Side-chain substitutions in an antibody Fv against a cupin domain

The target is an (S)-ureidoglycine aminohydrolase cupin domain-containing protein from Actinomycetes, and the binder is an antibody Fv. All structures and outcomes here come from computation, and none has been measured in the laboratory.

Target sequence: MAFEILSGLDTRMPAAQPKPTSVDGQVESSVSIPGLRTGEVGLWECDEGTFTADRSTFAEVCYIIAGEAVIATDGASDDMAVSAGSLFVLPRGWRGTWTIREPVRKAFVLISDESPA

Starting design: VH: EVQLQESGPSLVKPSQTLSLTCSVTGDSIAEQVLSWIRKFPGNKLEYMGYIKYDEDTGYHPSLKSRISITRDTSKNQYYLQLNSVTTEDTATYYCARRGLRYWGQGTSVTVSS VL: DIVLTQSPATLSVTPGDSVSLSCRASQSVSYALHWYQQKSHESPRLLIKYADRLESGIPSRFSGSGSGTDFTLSINSVETEDFGMYFCQQNLTELFTFGGGTKLEIK

This is the structural model for those sequences.
């Protein structure tokens, strides 16, 4: 059984596409690797700007490879600053806004097969 | 190099419809978010609204009943229509893109009898 | 609707002075606050993005600070080319808003 590798630093990303939830016309690019029966793992890039994000149906593990952003959770009073080396989870049900201040490259894992408690 | 150029009438009578064109060169508008902004006498800016690449629009609440923003990707243009104008709509009108980084030079519109 | 309030409305200064312009938001805009300059007969020009990031090609005498609701644009040693209007703008929401502007004029 073989597996595939993406280089977090060096992988050339696919052509960027409009980010639908961007308030100011950001573009994004992603590439994923096979191997999960459910969910998704890959790399993502997005340029500077502000966009909304919705994790109502899945959770996302994020590791920031490069760049800088501030993440505001809907209904919360505190923003969370993230930068290269930050590891965090956007839990299932999370909604919020990212403000990217320096172009971000991120490794991500989407987890869609969570059991309710 | 991306350039934006507004065009249209410089004089419009009250109660008429103001129609402006933003022509874009140097890049395709097909995947862009485009905005209209105006500057009133007295140097106040008002964000009028936007159109996204999927044709979704949003408008300033005070203009919602009389504004329309559209585009034609084959001509690489987008359009502003403002109905039932009054003298209070006298302004310089701008189009802009990419989070208001790229602005047209503006077109001055006077609404007068 | 996020209201941005700029103060002062007018600043009269002599070239070489250092100045600060204020922008206050009616609710938090996090770091999604930008500063523009508009000189007579020109379109607005982006100076500072995301509260404190200098746009490429803008002189280092311009700087920004703040987050949330209170923001400042600073100009260290004003030059004659700096006179004109200054606006803050938020893009936290899809319907952007502008501050009322500060006019920087020669004393």
């Amino acid at each position: 059984m073989a597996f595939e590798i993406l280089s977090g630093l060096d992988t050339r990303m696919p052509a960027a596409q409009p980010k639908p939830t961007s308030v100011d016309g950001q573009v994004e690019s992603s590439v994923s690797i096979p191997g999960l029966r459910t969910g998704e793992v890959g790399l993502w890039e997005c340029d500077e700007g502000t966009f909304t994000a919705d994790r109502s149906t899945f959770a996302e593990v994020c590791y920031i490879i490069a760049g800088e952003a501030v993440i505001a959770t809907d209904g919360a009073s505190d923003d969370m600053a993230v930068s290269a080396g930050s590891l965090f989870v956007l839990p299932r049900g999370w909604r919020g806004t990212w403000t990217i201040r320096e172009p971000v490259r991120k490794a991500f894992v989407l987890i869609s097969d969570e059991s309710p408690a | 190099e991306v350039q934006l150029q507004e065009s249209g009438p410089s004089l419009v009578k009250p109660s008429q419809t103001l129609s402006l064109t933003c022509s874009v060169t140097g890049d395709s508008i097909a995947e862009q978010v485009l905005s209209w902004i105006r500057k009133f006498p007295g140097n106040k800016l008002e964000y009028m609204g936007y159109i996204k690449y999927d044709e979704d629009t949003g408008y300033h609440p005070s203009l919602k009943s009389r504004i329309s923003i559209t585009r034609d990707t084959s001509k690489n243009q987008y359009y502003l229509q403002l109905n039932s104008v009054t003298t209070e709509d006298t302004a310089t009108y701008y189009c802009a893109r990419r989070g208001l980084r790229y602005w047209g030079q503006g077109t001055s519109v006077t609404v007068s009898s | 609707d996020i209201v941005l309030t700029q103060s002062p409305a007018t600043l009269s200064v002599t070239p070489g002075d250092s100045v600060s312009l204020s922008c206050r938001a009616s609710q938090s805009v996090s770091y999604a606050l930008h500063w523009y300059q508009q000189k007579s007969h020109e379109s607005p020009r982006l100076l500072i993005k995301y509260a404190d990031r200098l746009e490429s090609g803008i002189p280092s005498r311009f700087s920004g600070s703040g987050s949330g609701t209170d923001f400042t644009l600073s100009i260290n040693s004003v030059e004659t080319e700096d006179f004109g209007m200054y606006f803050c703008q938020q893009n936290l929401t899809e319907l952007f808003t502008f501050g009322g502007g500060t006019k920087l004029e020669i004393k």

Numbering runs sequentially along each chain. Binder residues carry the label VH or VL; the others belong to the target.

The starting design lies across both loops and strands. VH E31 and VH Y53 rest against target P18, VH K52 hydrogen-bonds to the backbone of P20, and VL E94 and VL F96 cover V23. VH R98 forms a salt bridge with target D47, while VH R101 and VL K49 pair with E48. On the strands, VL Y31, VL Y50, VL D52 and VL R53 surround target R101.

Each trial is compared with the reference, the best design up to that point.

Trial 1. What happens with VH Y53K and VL Y50P together?

Result: The variant scores far below the reference, with no reliable pose. In the reference, VH Y53 in CDR-H2 leans on target P18, and VL Y50 in CDR-L2 lies over E48, G49, T99 and R101. Losing either aromatic surface could be costly, and proline also constrains the backbone, but the two effects cannot be separated.

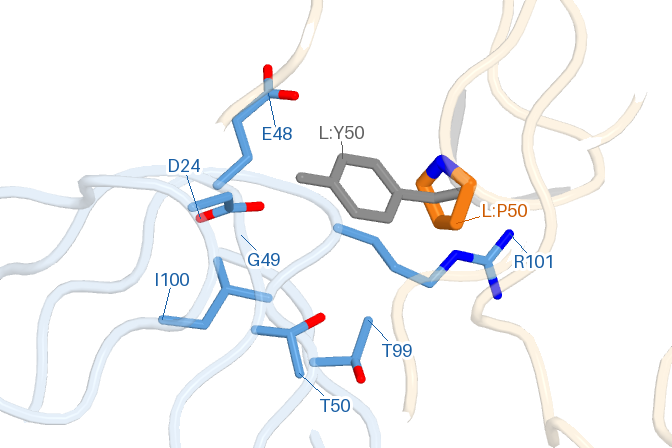
VL Y50P laid onto the earlier pose near target E48, G49, T99 and R101, with the old side chain gray, the new one orange and target residues blue. Here and below, any dashes link polar atoms that lie close in one sampled model; the text counts only contacts that most of the models share.

Trial 2. How does VL D52W fare in CDR-L2?

Result: It underperforms badly in silico, and the model cannot place it with confidence. The aspartate forms a salt bridge with target R101. Tryptophan removes the negative charge and adds considerable bulk, either of which might unsettle the group around that arginine.

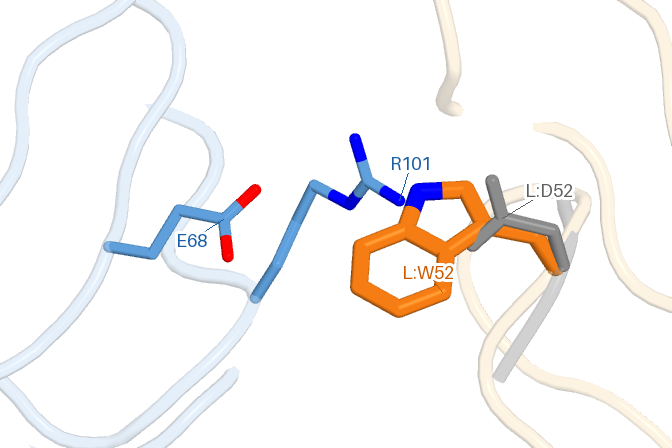
VL D52W laid onto the earlier pose, with target E68 and R101.

Trial 3. What does VH G99D do in CDR-H3?

Result: The design falls far below the reference and has no dependable pose. The glycine only grazes target D24. An aspartate would bring negative charge toward another carboxylate, and the loop may also need glycine's small size or backbone freedom.

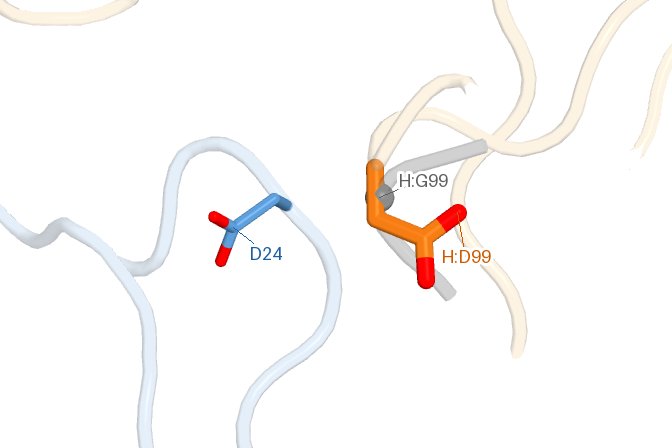
VH G99D beside target D24.

Trial 4. What about VL Y50N on its own?

Result: This variant underperforms by a wide margin, again without a trustworthy pose. Besides covering target E48, G49, T99 and R101, the tyrosine hydrogen-bonds to the backbone of G49. Asparagine can make hydrogen bonds too, but it is probably too short to span the same surface.

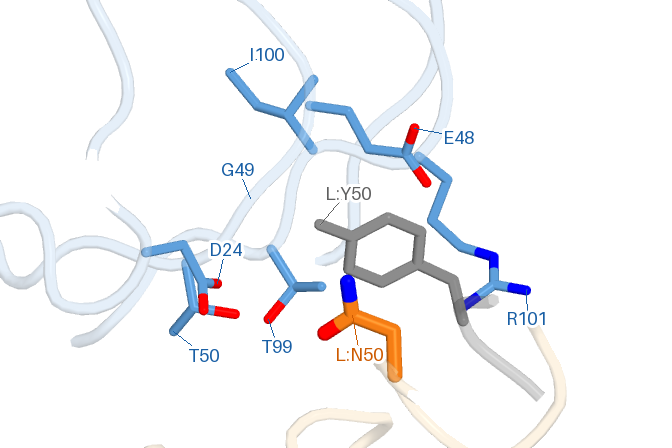
VL Y50N with target E48, G49, T99 and R101.

Trial 5. What comes of pairing VH V33D with VL R53K?

Result: The pair greatly outperforms the reference in silico and replaces it. In CDR-H1, VH D33 sits against target G25 as the valine did. In CDR-L2, VL K53 keeps the arginine's salt bridge to target E68 and adds one to E102, though it remains near the like-charged R101. VL Y50 also gains a backbone hydrogen bond to target R101. A flexible lysine serving neighboring glutamates is a plausible explanation, but neither substitution is tested alone.

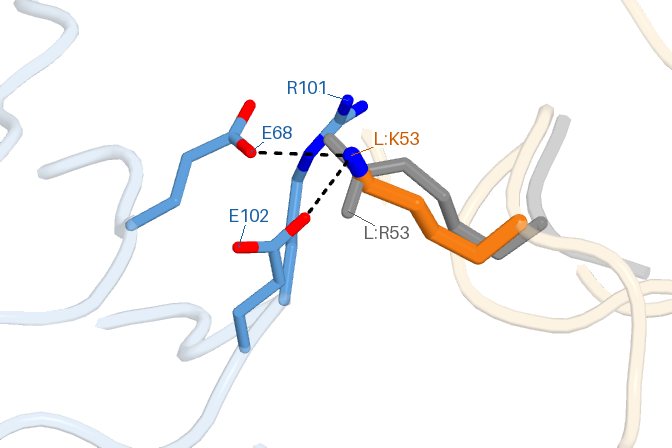
VL R53K with target E68, R101 and E102.

Trial 6. Does VH R98K make a difference?

Result: It scores level with the reference and is not kept. In the current reference, this CDR-H3 arginine hydrogen-bonds to the backbone of target S22 and V23 and lies against V23 and D24. Lysine preserves all but the S22 bond, which VH K52 picks up. Either long, positive side chain seems to suit this loop.

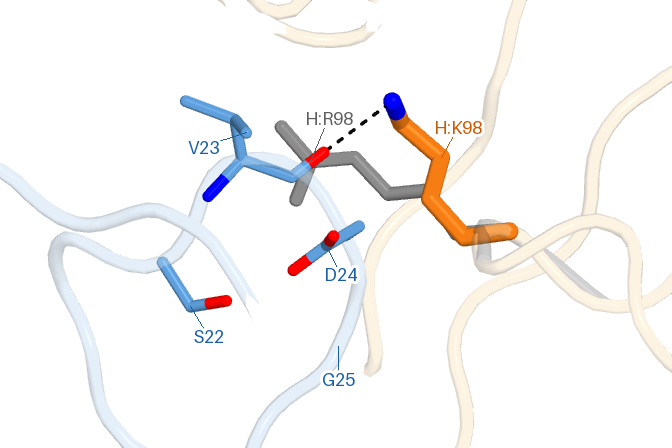
VH R98K along target S22, V23, D24 and G25.

Trial 7. How do VL Y31F and VL F96P behave together?

Result: They score well below the reference. In CDR-L1, VL F31 still lies against target V70 and R101. In CDR-L3, however, VL P96 has no stable contact where phenylalanine met D24. VL E94 also lets go of target V23, and VL Y50 loses its backbone bond to R101, although VH K52 gains a bond to S22. Proline may be disturbing CDR-L3, but the missing tyrosine hydroxyl could also contribute.

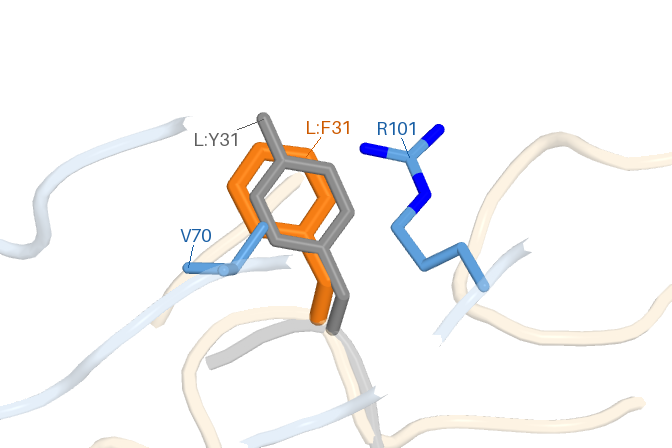
VL Y31F against target V70 and R101.

Trial 8. What follows from VH K52N with VH Y53R?

Result: The variant heavily underperforms, leaving its placement uncertain. These CDR-H2 neighbors normally hold a proline-rich target loop, lysine bonding to the backbone of P20 and tyrosine resting on P18. Asparagine has less reach, and arginine lacks the aromatic face that often suits proline. Either change could be responsible.

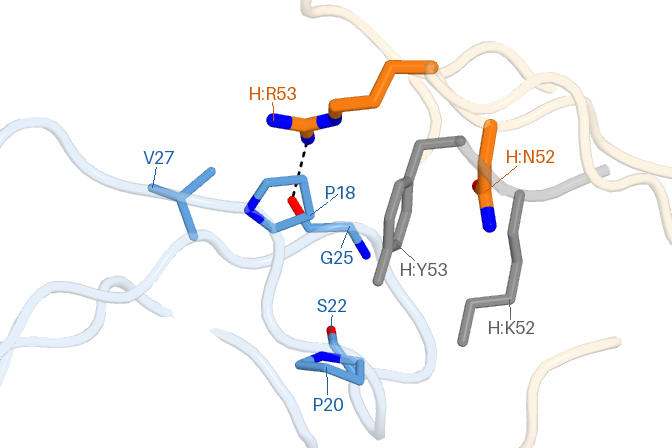
VH Y53R and VH K52N near target P18, P20 and S22.

Trial 9. Where do VH Y53D and VH R98Y leave the design?

Result: They leave it far below the reference, with no convincing pose. Aspartate offers little nonpolar surface for target P18. Tyrosine lacks the charge and flexibility with which VH R98 reaches the backbone of S22 and V23. Both are possible causes.

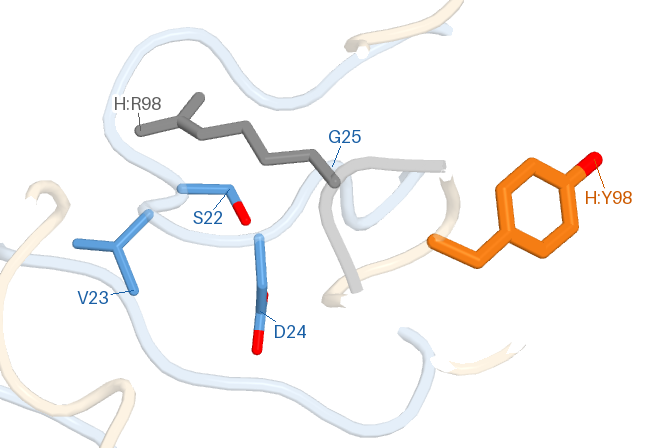
VH R98Y laid onto the earlier pose, with target S22, V23 and D24.

Trial 10. And if the same positions take VH Y53L and VH R98I?

Result: This combination also underperforms sharply, and no pose is well supported. Leucine is nonpolar but offers target P18 no flat ring, while an isoleucine side chain cannot hydrogen-bond to the backbone of S22 or V23. Hydrophobic side chains at both positions do not seem to be enough.

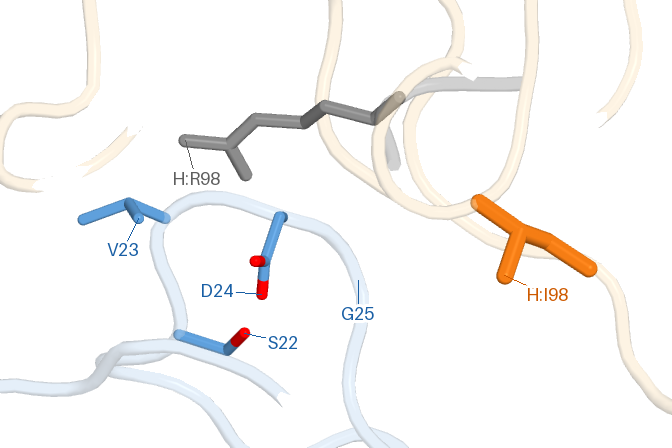
VH R98I laid onto the earlier pose, with target S22, V23 and D24.

Trial 11. What is the effect of VL L92W in CDR-L3?

Result: It outperforms the reference in silico and is carried forward. Leucine only brushes target V23, T50 and T97, whereas tryptophan settles against A72 and T97. Those small strand residues probably leave room for a broad ring to cover surface that leucine hardly reaches.

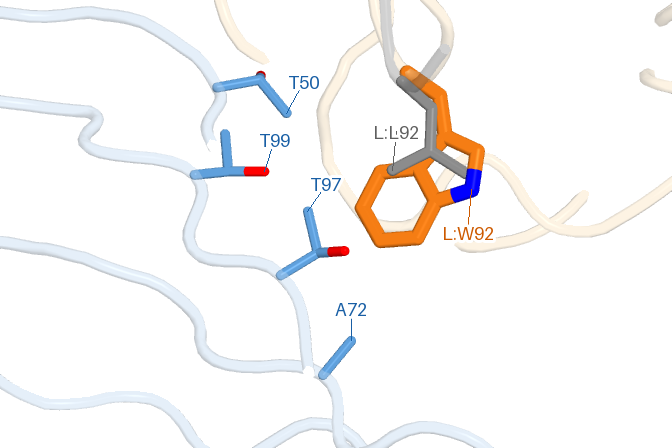
VL L92W with target T50, A72, T97 and T99.

Trial 12. How does VL Y50I compare?

Result: The variant scores far below the reference. Isoleucine still meets target T99 and R101, but gives up the contacts with E48 and G49, including the hydrogen bond to the G49 backbone. Together with the asparagine result, this suggests that the position needs tyrosine's reach, with both ring and hydroxyl likely to help.

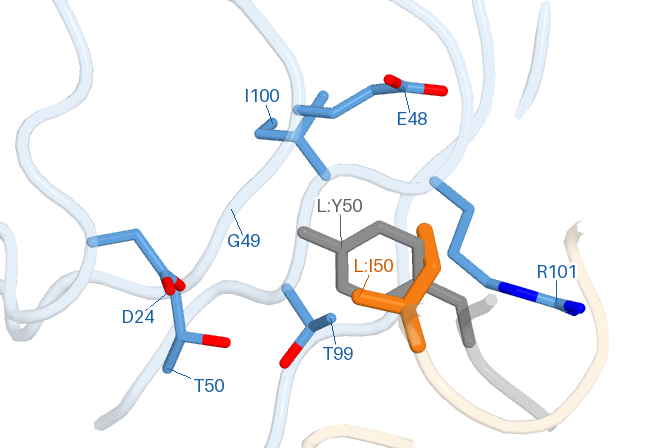
VL Y50I with target E48, G49, T99 and R101.

Trial 13. What does VL N91G bring to CDR-L3?

Result: It scores above the reference and takes its place. The asparagine's hydrogen bond to target D24 disappears, and glycine only skims V23 and T50, so these contacts do not explain the gain. Perhaps the loop benefits from extra room or flexibility next to VL W92.

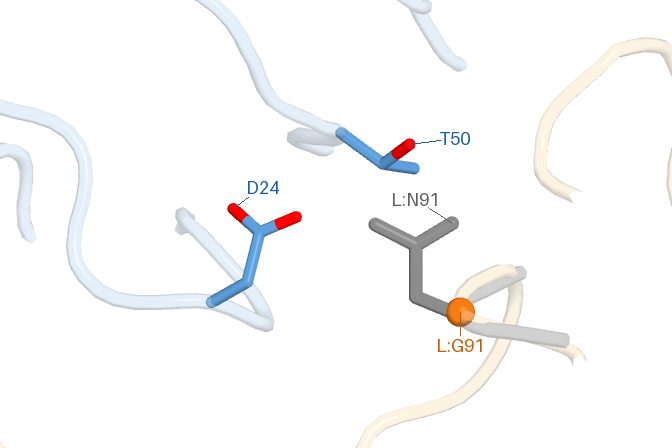
VL N91G near target D24 and T50.

Trial 14. What happens when VL D52G accompanies VL W92S?

Result: The design underperforms by a large margin. Glycine gives up the salt bridge to target R101. Serine only grazes V23 and T50, where tryptophan covered T50, A72 and T97. A salt bridge gained between VH R101 and target E48 does not make up the difference. Both losses fit earlier trials, though their shares are unknown.

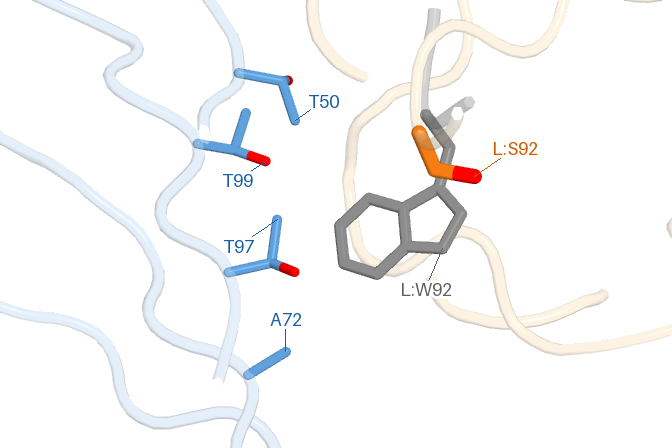
VL W92S with target T50, A72, T97 and T99.

Trial 15. How does the framework substitution VL K49H fare?

Result: It scores far below the reference and yields no credible pose. The lysine, just before CDR-L2, forms a salt bridge with target E48. Histidine is shorter and mostly uncharged at neutral pH, so it probably cannot maintain that pairing. A framework residue can be a working part of the interface.

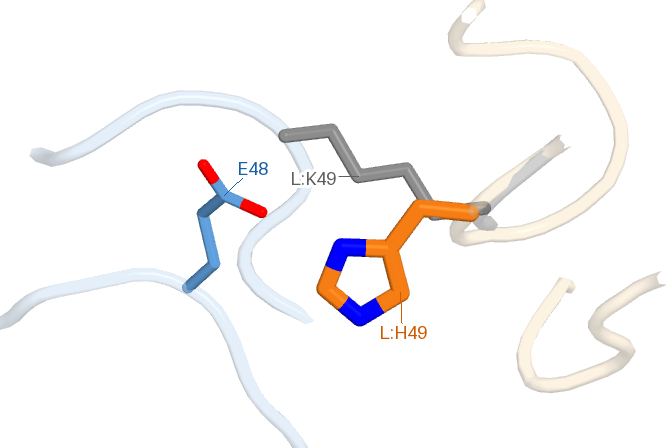
VL K49H laid onto the earlier pose, beside target E48.

Trial 16. What changes with VH Y53W?

Result: The score is essentially unchanged, and the reference stays. Tryptophan rests on target P18 just as tyrosine does. Either aromatic face appears adequate against this proline, with no evident reward for the larger ring.

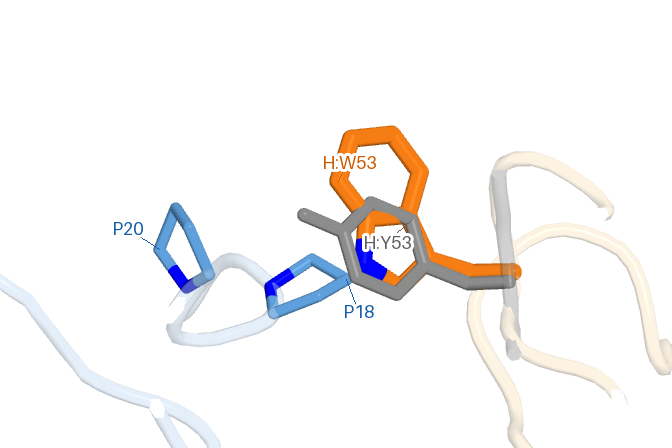
VH Y53W with target P18 and P20.

Trial 17. Does VH D33P matter in CDR-H1?

Result: It performs about on a par with the reference and is not adopted. The aspartate by now makes only slight contact with target G25. Proline sits more fully against it, while VL K53 loses its packing against E102. The negative charge at VH position 33 therefore seems dispensable in this design.

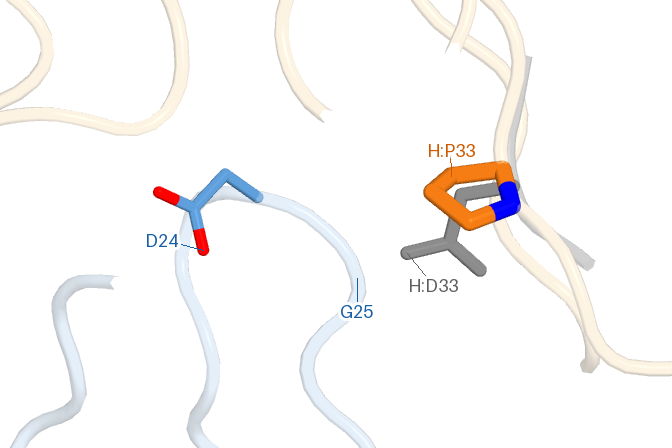
VH D33P near target D24 and G25.

Trial 18. What do VH R98D and VL Y31F do together?

Result: They underperform severely, and the pose becomes unreliable. In this reference, VH R98 forms a salt bridge with target D47, so aspartate would turn attraction into repulsion. VL Y31F removes a hydroxyl from the ring lying on target V70 and R101. Charge reversal is the more obvious suspect, but VL Y31F appears in both this setback and trial 7 and is never tested alone.

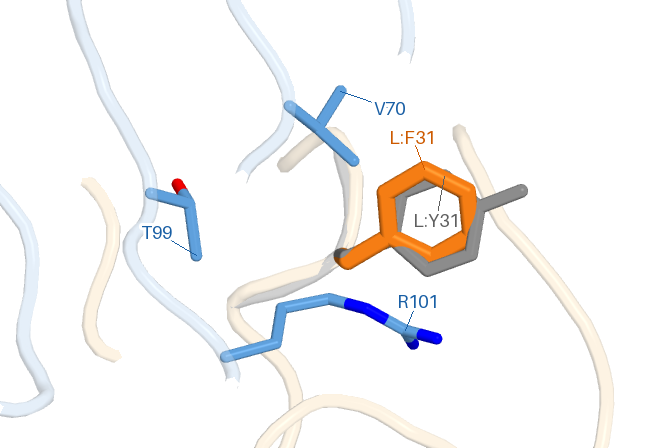
VL Y31F laid onto the earlier pose, with target V70, T99 and R101.

The best design overall is the one from trial 13, carrying VH V33D, VL R53K, VL N91G and VL L92W. It scores far above the start, and its predicted interface is confident.

Final design: VH: EVQLQESGPSLVKPSQTLSLTCSVTGDSIAEQDLSWIRKFPGNKLEYMGYIKYDEDTGYHPSLKSRISITRDTSKNQYYLQLNSVTTEDTATYYCARRGLRYWGQGTSVTVSS VL: DIVLTQSPATLSVTPGDSVSLSCRASQSVSYALHWYQQKSHESPRLLIKYADKLESGIPSRFSGSGSGTDFTLSINSVETEDFGMYFCQQGWTELFTFGGGTKLEIK

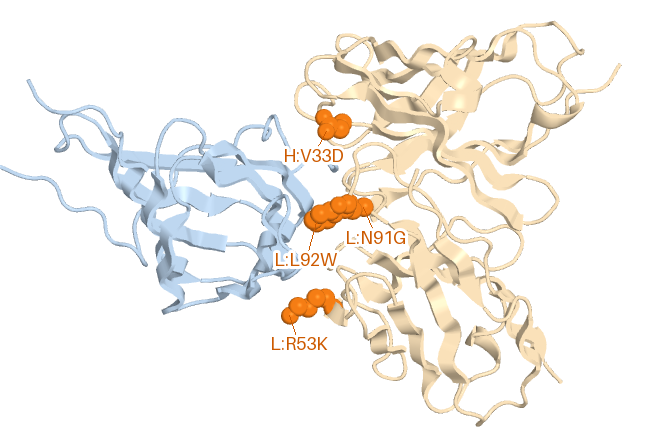
The whole final complex, with the target pale blue, the binder pale orange and the side chains that differ from the start as orange spheres.

What, then, does this target want from a binder? On the strands, the predictions favor tyrosine at VL 50, spanning target E48, G49, T99 and R101, with matched charges around it: VL K49 for E48, VL D52 for R101, and VL K53 for E68 and E102. They also favor a broad ring at VL 92 over target T50, A72 and T97, with glycine beside it at VL 91.

Along the loops, the predictions favor tyrosine or tryptophan at VH 53 against target P18, arginine or lysine at VH 98, and glycine at VH 99, whose backbone hydrogen-bonds to that of target D24 in the final design. VH K52, VL Y31 and VL F96 are reasonable to retain, although they are only ever changed in combinations. VH 33 accepts aspartate or proline.

The modelled outcomes argue against shortening VL Y50, removing the charges at VL 49 or VL 52, shrinking VL W92, and bringing acidic side chains into CDR-H3 near target D24 and D47.